Minibinder variants against KaiB

The site on KaiB, a circadian clock protein from Alphaproteobacteria, posed a problem of mixed chemistry. Nonpolar side chains lay among exposed backbone groups and charges of both signs, so a binder had to cover greasy surface while compensating polar groups for the water it displaced.

Target sequence: MTDSVERPRRVLRLYVAGHNAAAQRARENRLRLLAASHAIAEIEVVDVLEQPGLAEAAGILATPTLSDETRHPPRRIVGDLSDHARVLSFLAIRSEEEKR

Starting minibinder, 85 residues: STVTVTVDLSPGISPKALRLFKLKLLNVDFGKKGLMISEESPTGKTITFKVILAEDATEAEKAKMKKQVENIIRQTAKEAKEEAQ

A model of the two together, with the target as the first chain:
């Protein structure tokens, strides 16, 4: 059992376009990323076809995009999110197998 | 390693064509192209992606991926320009 005392939990956004195959894979990987790290409090799903204003304001050019808007500058990954360890590493999100 | 793909859609893209291009680009399945970093502040007429490849990717592999991504962007723009006319 690991105590998470030094790291604030992250809220991420996942931008998808409707319900095509890429969007489906991204939604599945969202669930797996949430399971892989307690450092992620939530991954909010934004459908850019239903909420184009949010995508435009964030400067989203492609989907699927996973974004950590709490960073300055924001960190964003586009494309295949199936390598969860690499995704977490790029976003600098610590896994449960932390330091003890 | 990364390869940067930049496509300049100017000159002459109309505002209607640019809006259609951006909508079409959002529907392209980039998930099959591996992992990319999108640029936060793209110009309205210049599109930039950094494609993340394996550290041991050859120059030939980088060039092939760059060409594939460029072709997707250019074809999308061509379709948008045709529809905007």
């Amino acid at each position: 059992m690991t105590d998470s005392v030094e790291r604030p939990r992250r809220v991420l956004r996942l931008y998808v376009a409707g319900h095509n195959a890429a969007a489906q894979r991204a939604r599945e990987n969202r669930l797996r990323l949430l399971a892989a790290s307690h450092a992620i409090a939530e991954i909010e799903v934004v459908d850019v076809l239903e909420q184009p204003g949010l995508a435009e304001a964030a400067g989203i050019l492609a989907t699927p995009t996973l974004s950590d808007e709490t960073r300055h500058p924001p960190r964003r990954i586009v494309g295949d999110l199936s390598d969860h360890a690499r995704v977490l590493s790029f976003l600098a999100i610590r896994s449960e197998e932390e330091k003890r | 390693s990364t390869v940067t793909v930049t496509v300049d859609l100017s000159p002459g893209i109309s505002p209607k064509a640019l809006r259609l291009f951006k909508l079409k680009l959002l529907n392209v399945d980039f998930g099959k192209k591996g992992l990319m970093i999108s640029e936060e502040s793209p110009t309205g007429k210049t599109i930039t992606f950094k494609v993340i490849l394996a550290e041991d990717a050859t120059e030939a592999e980088k060039a092939k991926m760059k060409k594939q991504v460029e072709n997707i962007i250019r074809q999308t723009a061509k379709e948008a320009k045709e529809e905007a006319q």

All structures and binding effects were computed, and none was measured. Each design was made from the best one so far, called the incumbent, and all changes were on the binder.

1. The first design changed P to R at position 42 and was predicted to bind far more strongly than the starting sequence. The proline, in the binder's second strand, had made no lasting contact, whereas arginine lay against target L61. Elsewhere, binder N27 gained a hydrogen bond to target N20, and the backbone bond to target D80 passed from binder G34 to L35. Proline suits strands poorly, so its removal may have mattered alongside the new packing. This design became the incumbent.

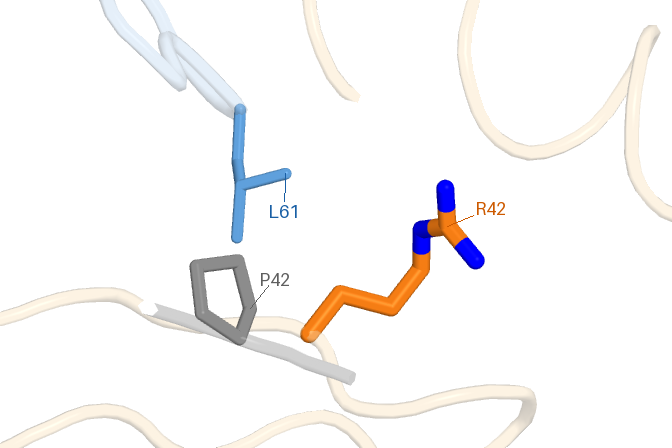
P to R at position 42, with the old side chain in gray, the new one in orange and target L61 in blue. Each close-up shows one of several predicted models, with close polar atoms joined by dashes; the text goes by what most predictions agree on, which may be fewer bonds.

2. For the design with K to I at position 22 and L to Q at position 53, predicted binding fell sharply. Binder K22, in the first helix, had only grazed target L61, and binder L53, in the third strand, had only grazed target R86. The variant could not be placed reliably on the target, and such light contacts did not explain the loss.

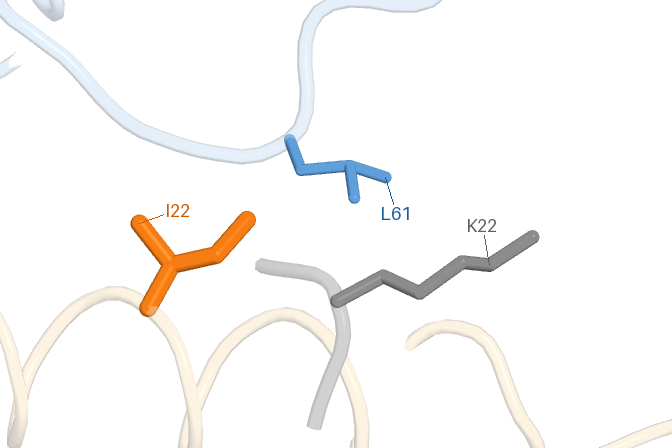
K to I at position 22 near target L61, with the variant overlaid on the incumbent's pose.

3. A design with S to L at position 38 was built from the incumbent and was modelled as a much weaker binder. Both side chains rested against target F90 from the second strand. The losses lay elsewhere: binder L26 left target V48, and binder N27 lost its hydrogen bond to target N20. The larger side chain may have disturbed how this particular incumbent sat.

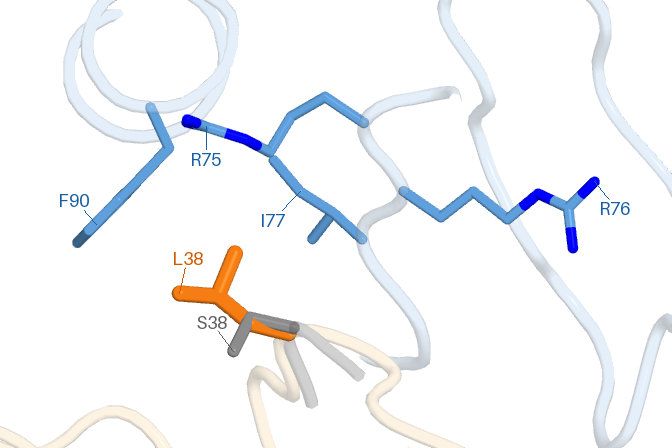
S to L at position 38, with target R75, R76, I77 and F90.

4. I to Y at position 37 sent predicted binding far below the incumbent's. The isoleucine had packed against target V78 and paired with its backbone. Tyrosine instead reached target R75, R76 and F90, while the backbone pairing passed to binder M36 and hydrogen bonds to target N20 and D80 disappeared. The ring was probably too bulky to fit without displacing the strand.

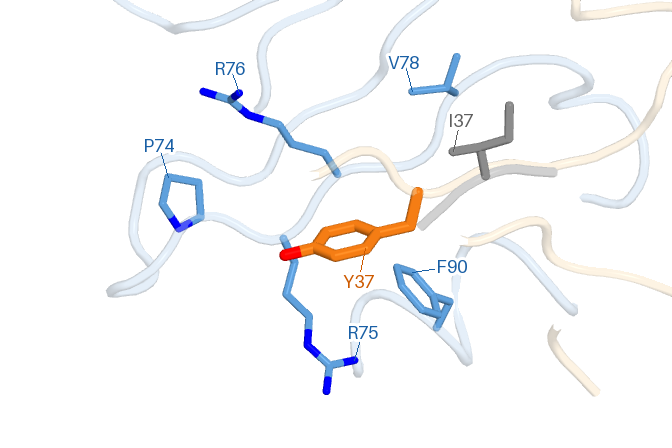
I to Y at position 37, with target P74, R75, R76, V78 and F90.

5. L to H at position 25 was evaluated with D to A at position 29, and this binder was predicted to bind far more weakly than the incumbent. Binder L25 had covered target L61, but histidine met target T63 in a shifted pose. Alanine gave up the aspartate's salt bridge to target R25 and its packing on target A22. Losing either the nonpolar contact or the charge pair could have contributed.

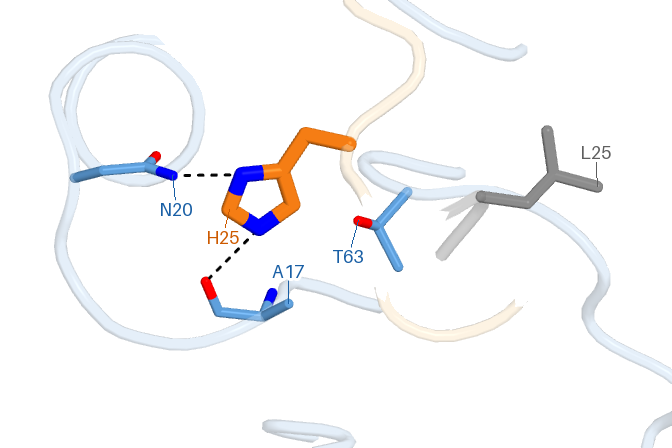
L to H at position 25, with target A17, N20 and T63 and the earlier binder overlaid on the new pose.

6. With G to I at position 34 and I to E at position 52, computed binding strength dropped steeply. Binder G34 had sat in a loop just touching target D80, and binder I52 had packed against target F90. No dependable pose emerged for the variant. A carboxylate beside the aromatic ring or a branched side chain in the loop could each have been costly.

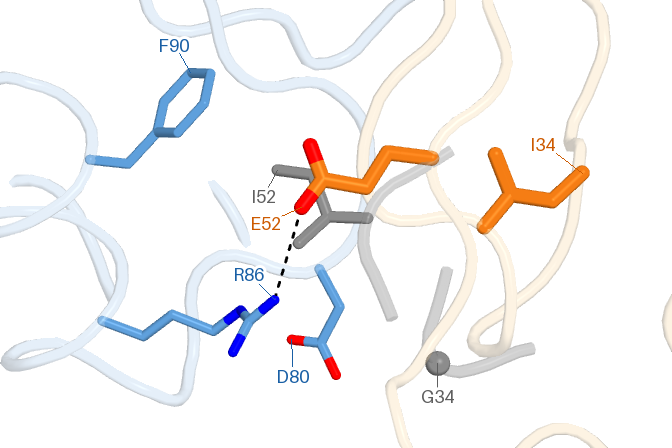
I to E at position 52 and G to I at position 34, with target D80, R86 and F90.

7. The design carrying G to S at position 31 and M to E at position 36 was, by prediction, much the weaker binder, and its placement was uncertain. Binder G31 had brushed target R25, G79 and D80, while binder M36 had lain against target I77, D80 and R86. Glutamate may have been repelled by target D80, or serine may have crowded the loop.

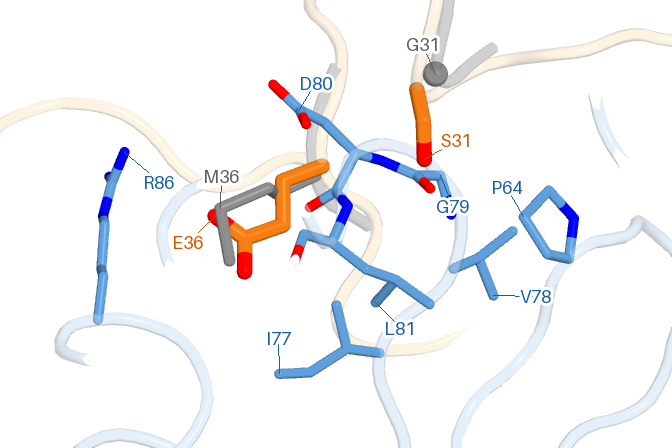
M to E at position 36 and G to S at position 31, overlaid on the incumbent's pose near target I77, G79, D80 and R86.

8. S to E at position 38 and E to K at position 40 brought modelled binding far down. Binder E38 formed a salt bridge with target R75 and stayed against target F90. However, binder E40 had hydrogen-bonded to the backbone of target L61 and A62, and lysine found no stable partner. Its side chain cannot accept hydrogen bonds from backbone amides, a plausible cause, though the changes were not separated.

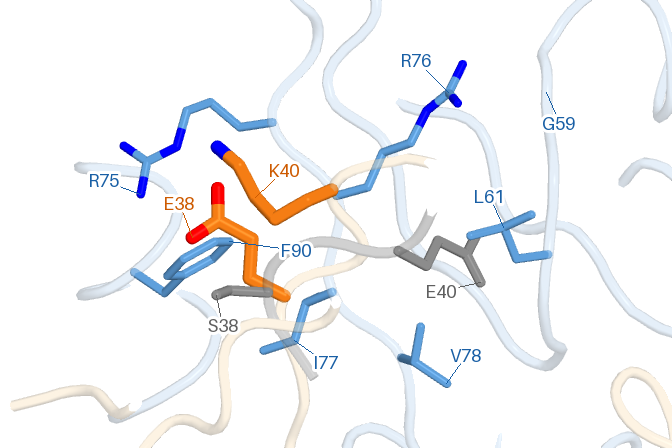
E to K at position 40 and S to E at position 38, with target residues including L61, R75, V78 and F90.

9. L to I at position 35 and S to K at position 41 were evaluated together, and the design was predicted to bind more strongly than the incumbent. Binder residue 35 kept its backbone hydrogen bond with target D80, and binder residue 41 still only skimmed target L61. The contacts therefore did not explain the gain. Both changes were carried forward in the new incumbent.

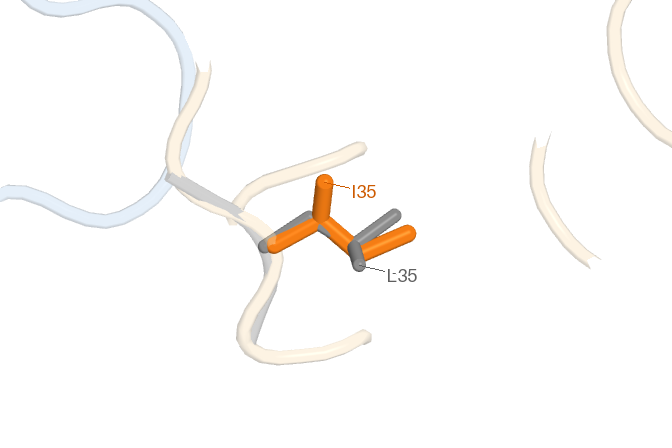
L to I at position 35, with no target residue close enough to be drawn.

10. For L to P at position 26, expected binding strength declined. The leucine, in the first helix, had packed against target V48 and A62. Proline lost both contacts but kept the backbone hydrogen bond to target T63, presumably through its carbonyl. Its ring was probably too short to cover the nonpolar patch and may also have strained the helix.

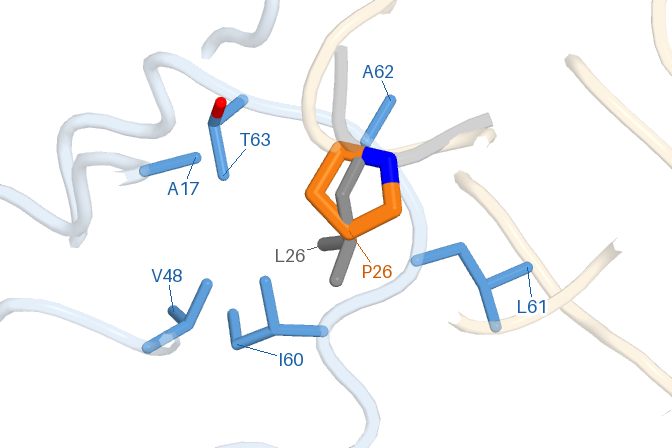
L to P at position 26, with target A17, V48, I60, L61, A62 and T63.

11. Built with L to M at position 25 and E to D at position 40, this design was modelled as weaker than the incumbent. Methionine only brushed target L61, where leucine had packed. Aspartate still touched that residue but lost the glutamate's hydrogen bonds to the backbone of target L61 and A62. Since the charge was unchanged, shorter reach may have been responsible, along with looser packing at position 25.

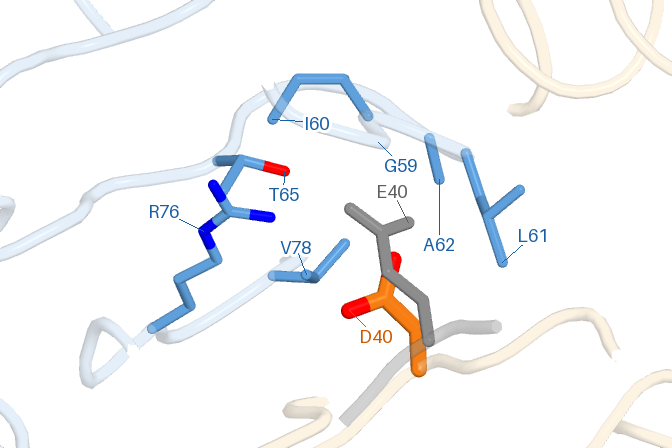
E to D at position 40, with target residues including I60, L61, A62, T65 and V78.

12. G to I at position 31 lowered predicted binding greatly and left no trustworthy pose. The glycine had made only glancing contact with target R25, G79 and D80. This single change suggested that the binder's loop needed either the space or the backbone angles that glycine allows, a reading consistent with design 7.

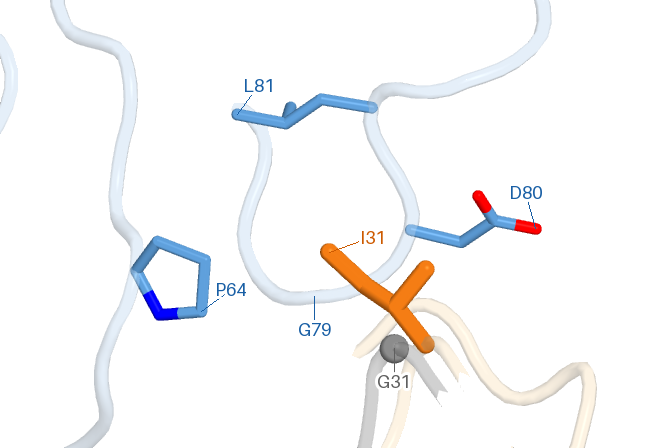
G to I at position 31, overlaid on the incumbent's pose beside target P64, G79, D80 and L81.

13. I to M at position 37 was evaluated with A to Y at position 54, and the design was predicted to bind about as strongly as the incumbent. Methionine preserved both the packing and the backbone pairing with target V78, as the tyrosine in design 4 had not. Binder Y54 settled against target R86, which alanine had hardly reached. With no net benefit, neither change was kept.

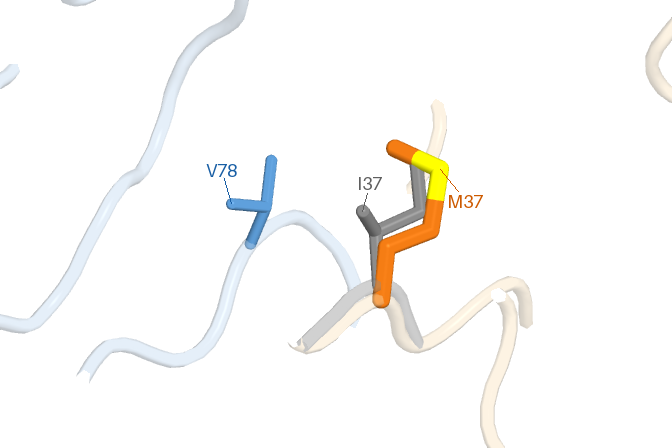
I to M at position 37, with target V78.

14. For the design with F to W at position 30 and E to Q at position 40, predicted binding grew. Tryptophan kept the phenylalanine's contact with target A62 and extended to target V78. Glutamine held the hydrogen bonds to the backbone of target L61 and A62 and added one to target T65. Binder R42 also gained a salt bridge with target E56, although contacts with target D80 were lost. The larger ring may have helped, as may a neutral amide that is easier to bury than a carboxylate. Both changes passed into the new incumbent.

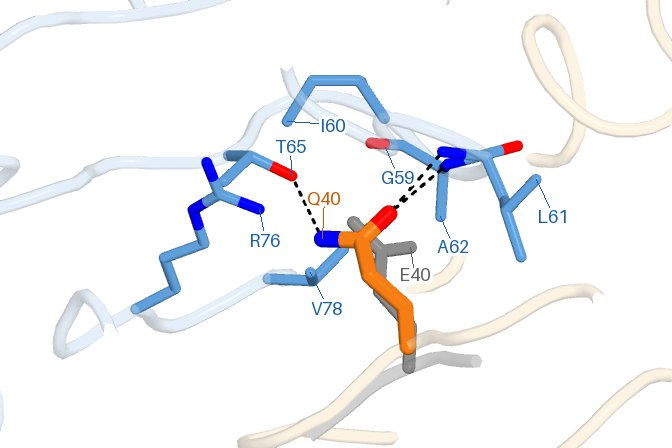
E to Q at position 40, with target residues including L61, A62, T65 and V78.

15. A design with L to P at position 26 and D to G at position 29 was built from that incumbent and was computed to be far weaker. Proline touched target T63 but gave up the leucine's packing on target V48, I60, L61 and A62, while glycine lost the salt bridge to target R25. The salt bridges from binder K22 and R42 to target E56 also disappeared. The lost packing echoed design 10, and glycine may have loosened the loop as well.

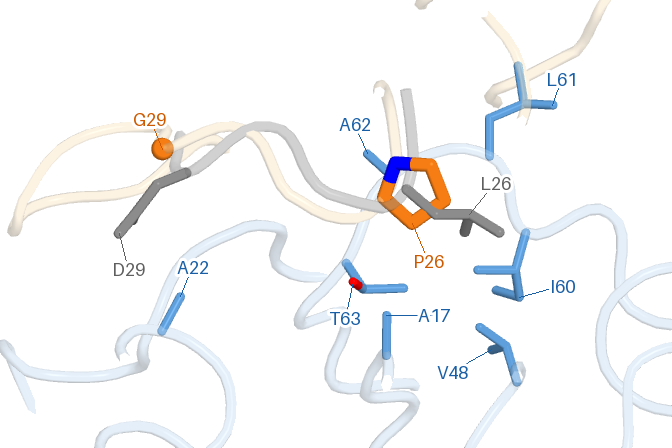
L to P at position 26 and D to G at position 29, with target residues including A22, V48, L61 and T63.

16. L to V at position 25 and L to M at position 26 left predicted binding roughly level. Valine scarcely reached target L61, but methionine packed against target V48 and L61 and retained the backbone bond to target T63. A flexible nonpolar chain apparently covered enough of this patch. The incumbent stayed.

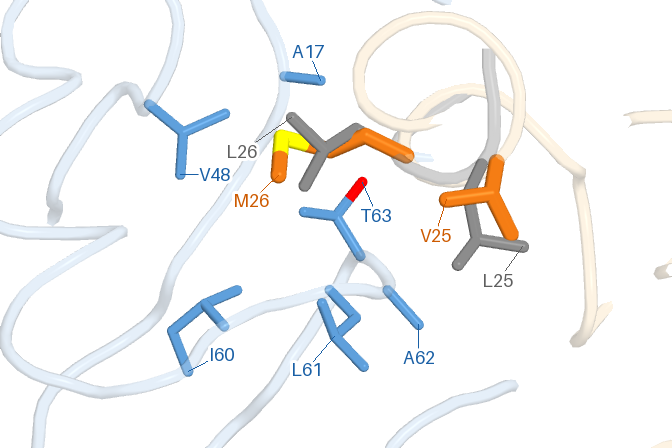
L to M at position 26 and L to V at position 25, with target A17, V48, I60, L61, A62 and T63.

17. D to Y at position 29 and S to L at position 38 were evaluated, and modelled binding about matched that of the incumbent, which was retained. Tyrosine traded the salt bridge with target R25 for packing on target A21 and A22, possibly an even exchange. Binder L38 only grazed target R76, I77 and F90. The same leucine had been very costly in design 3, so its effect seemed to depend on the surrounding sequence.

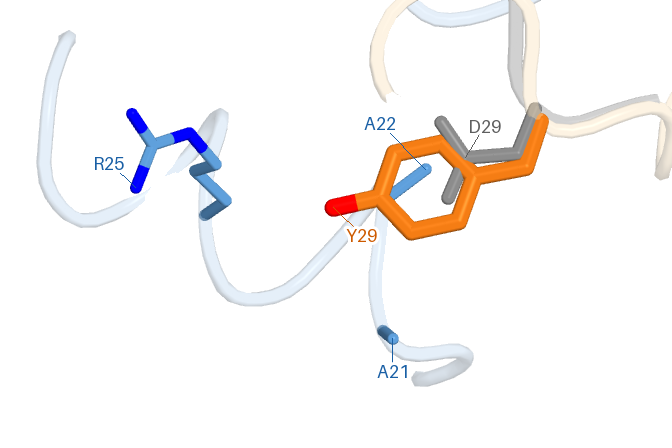
D to Y at position 29, with target A21, A22 and R25.

18. With D to Q at position 29 and R to K at position 42, predicted binding weakened. Glutamine lost the salt bridge to target R25 and made little contact with target A22. Lysine stayed against target L61 but, despite its charge, did not pair with target E56. Either loss could have mattered, since no new packing replaced them.

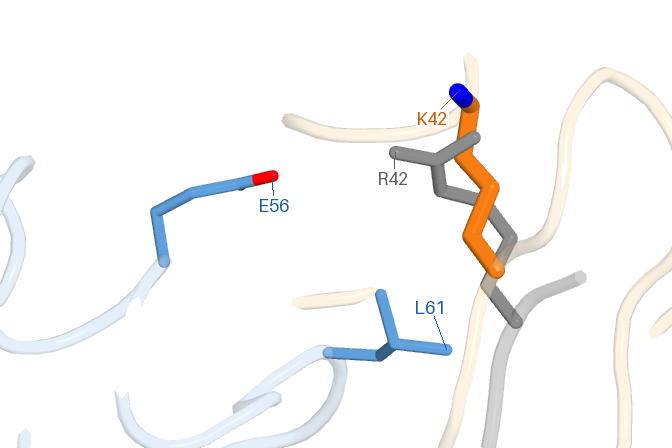
R to K at position 42, with target E56 and L61.

Design 14 was the best overall, with a confidently modelled interface and predicted binding far stronger than the start's. It carried F to W at position 30, L to I at position 35, E to Q at position 40, S to K at position 41 and P to R at position 42.

Its sequence: STVTVTVDLSPGISPKALRLFKLKLLNVDWGKKGIMISEQKRTGKTITFKVILAEDATEAEKAKMKKQVENIIRQTAKEAKEEAQ

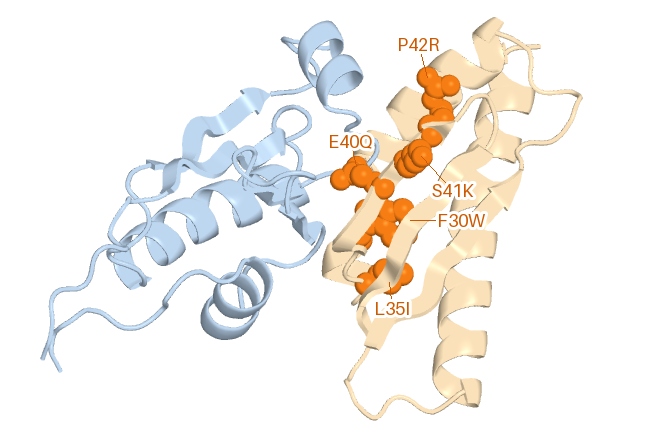
The whole final complex, with the target in pale blue, the binder in pale orange and side chains that differ from the start as orange spheres.

The predictions favored nonpolar cover for the target's loop at I60, L61 and A62 and for nearby V48 and V78, supplied by binder L25, L26, W30 and F49. Methionine was tolerated at binder position 26. Binder position 37 suited an aliphatic chain, isoleucine or methionine, that let its backbone pair with target V78, while binder M36 and I52 between them covered target I77 and F90.

Among polar groups, the predictions favored a hydrogen-bond acceptor at binder position 40 long enough to reach the target's backbone, either glutamine or glutamate. Arginine at position 42, which lay on target L61 and eventually paired with target E56, was the only improvement isolated as a single change. Position 29 appeared to accept either a salt bridge to target R25 or aromatic packing nearby.

The predictions disfavored proline at binder positions 26 and 42, isoleucine in place of glycine at 31, and tyrosine at 37, and leucine at 38 was risky. On the less certain evidence of paired changes, they also argued against acids at 36 and 52, lysine or aspartate at 40, and small residues that left position 29 without a partner.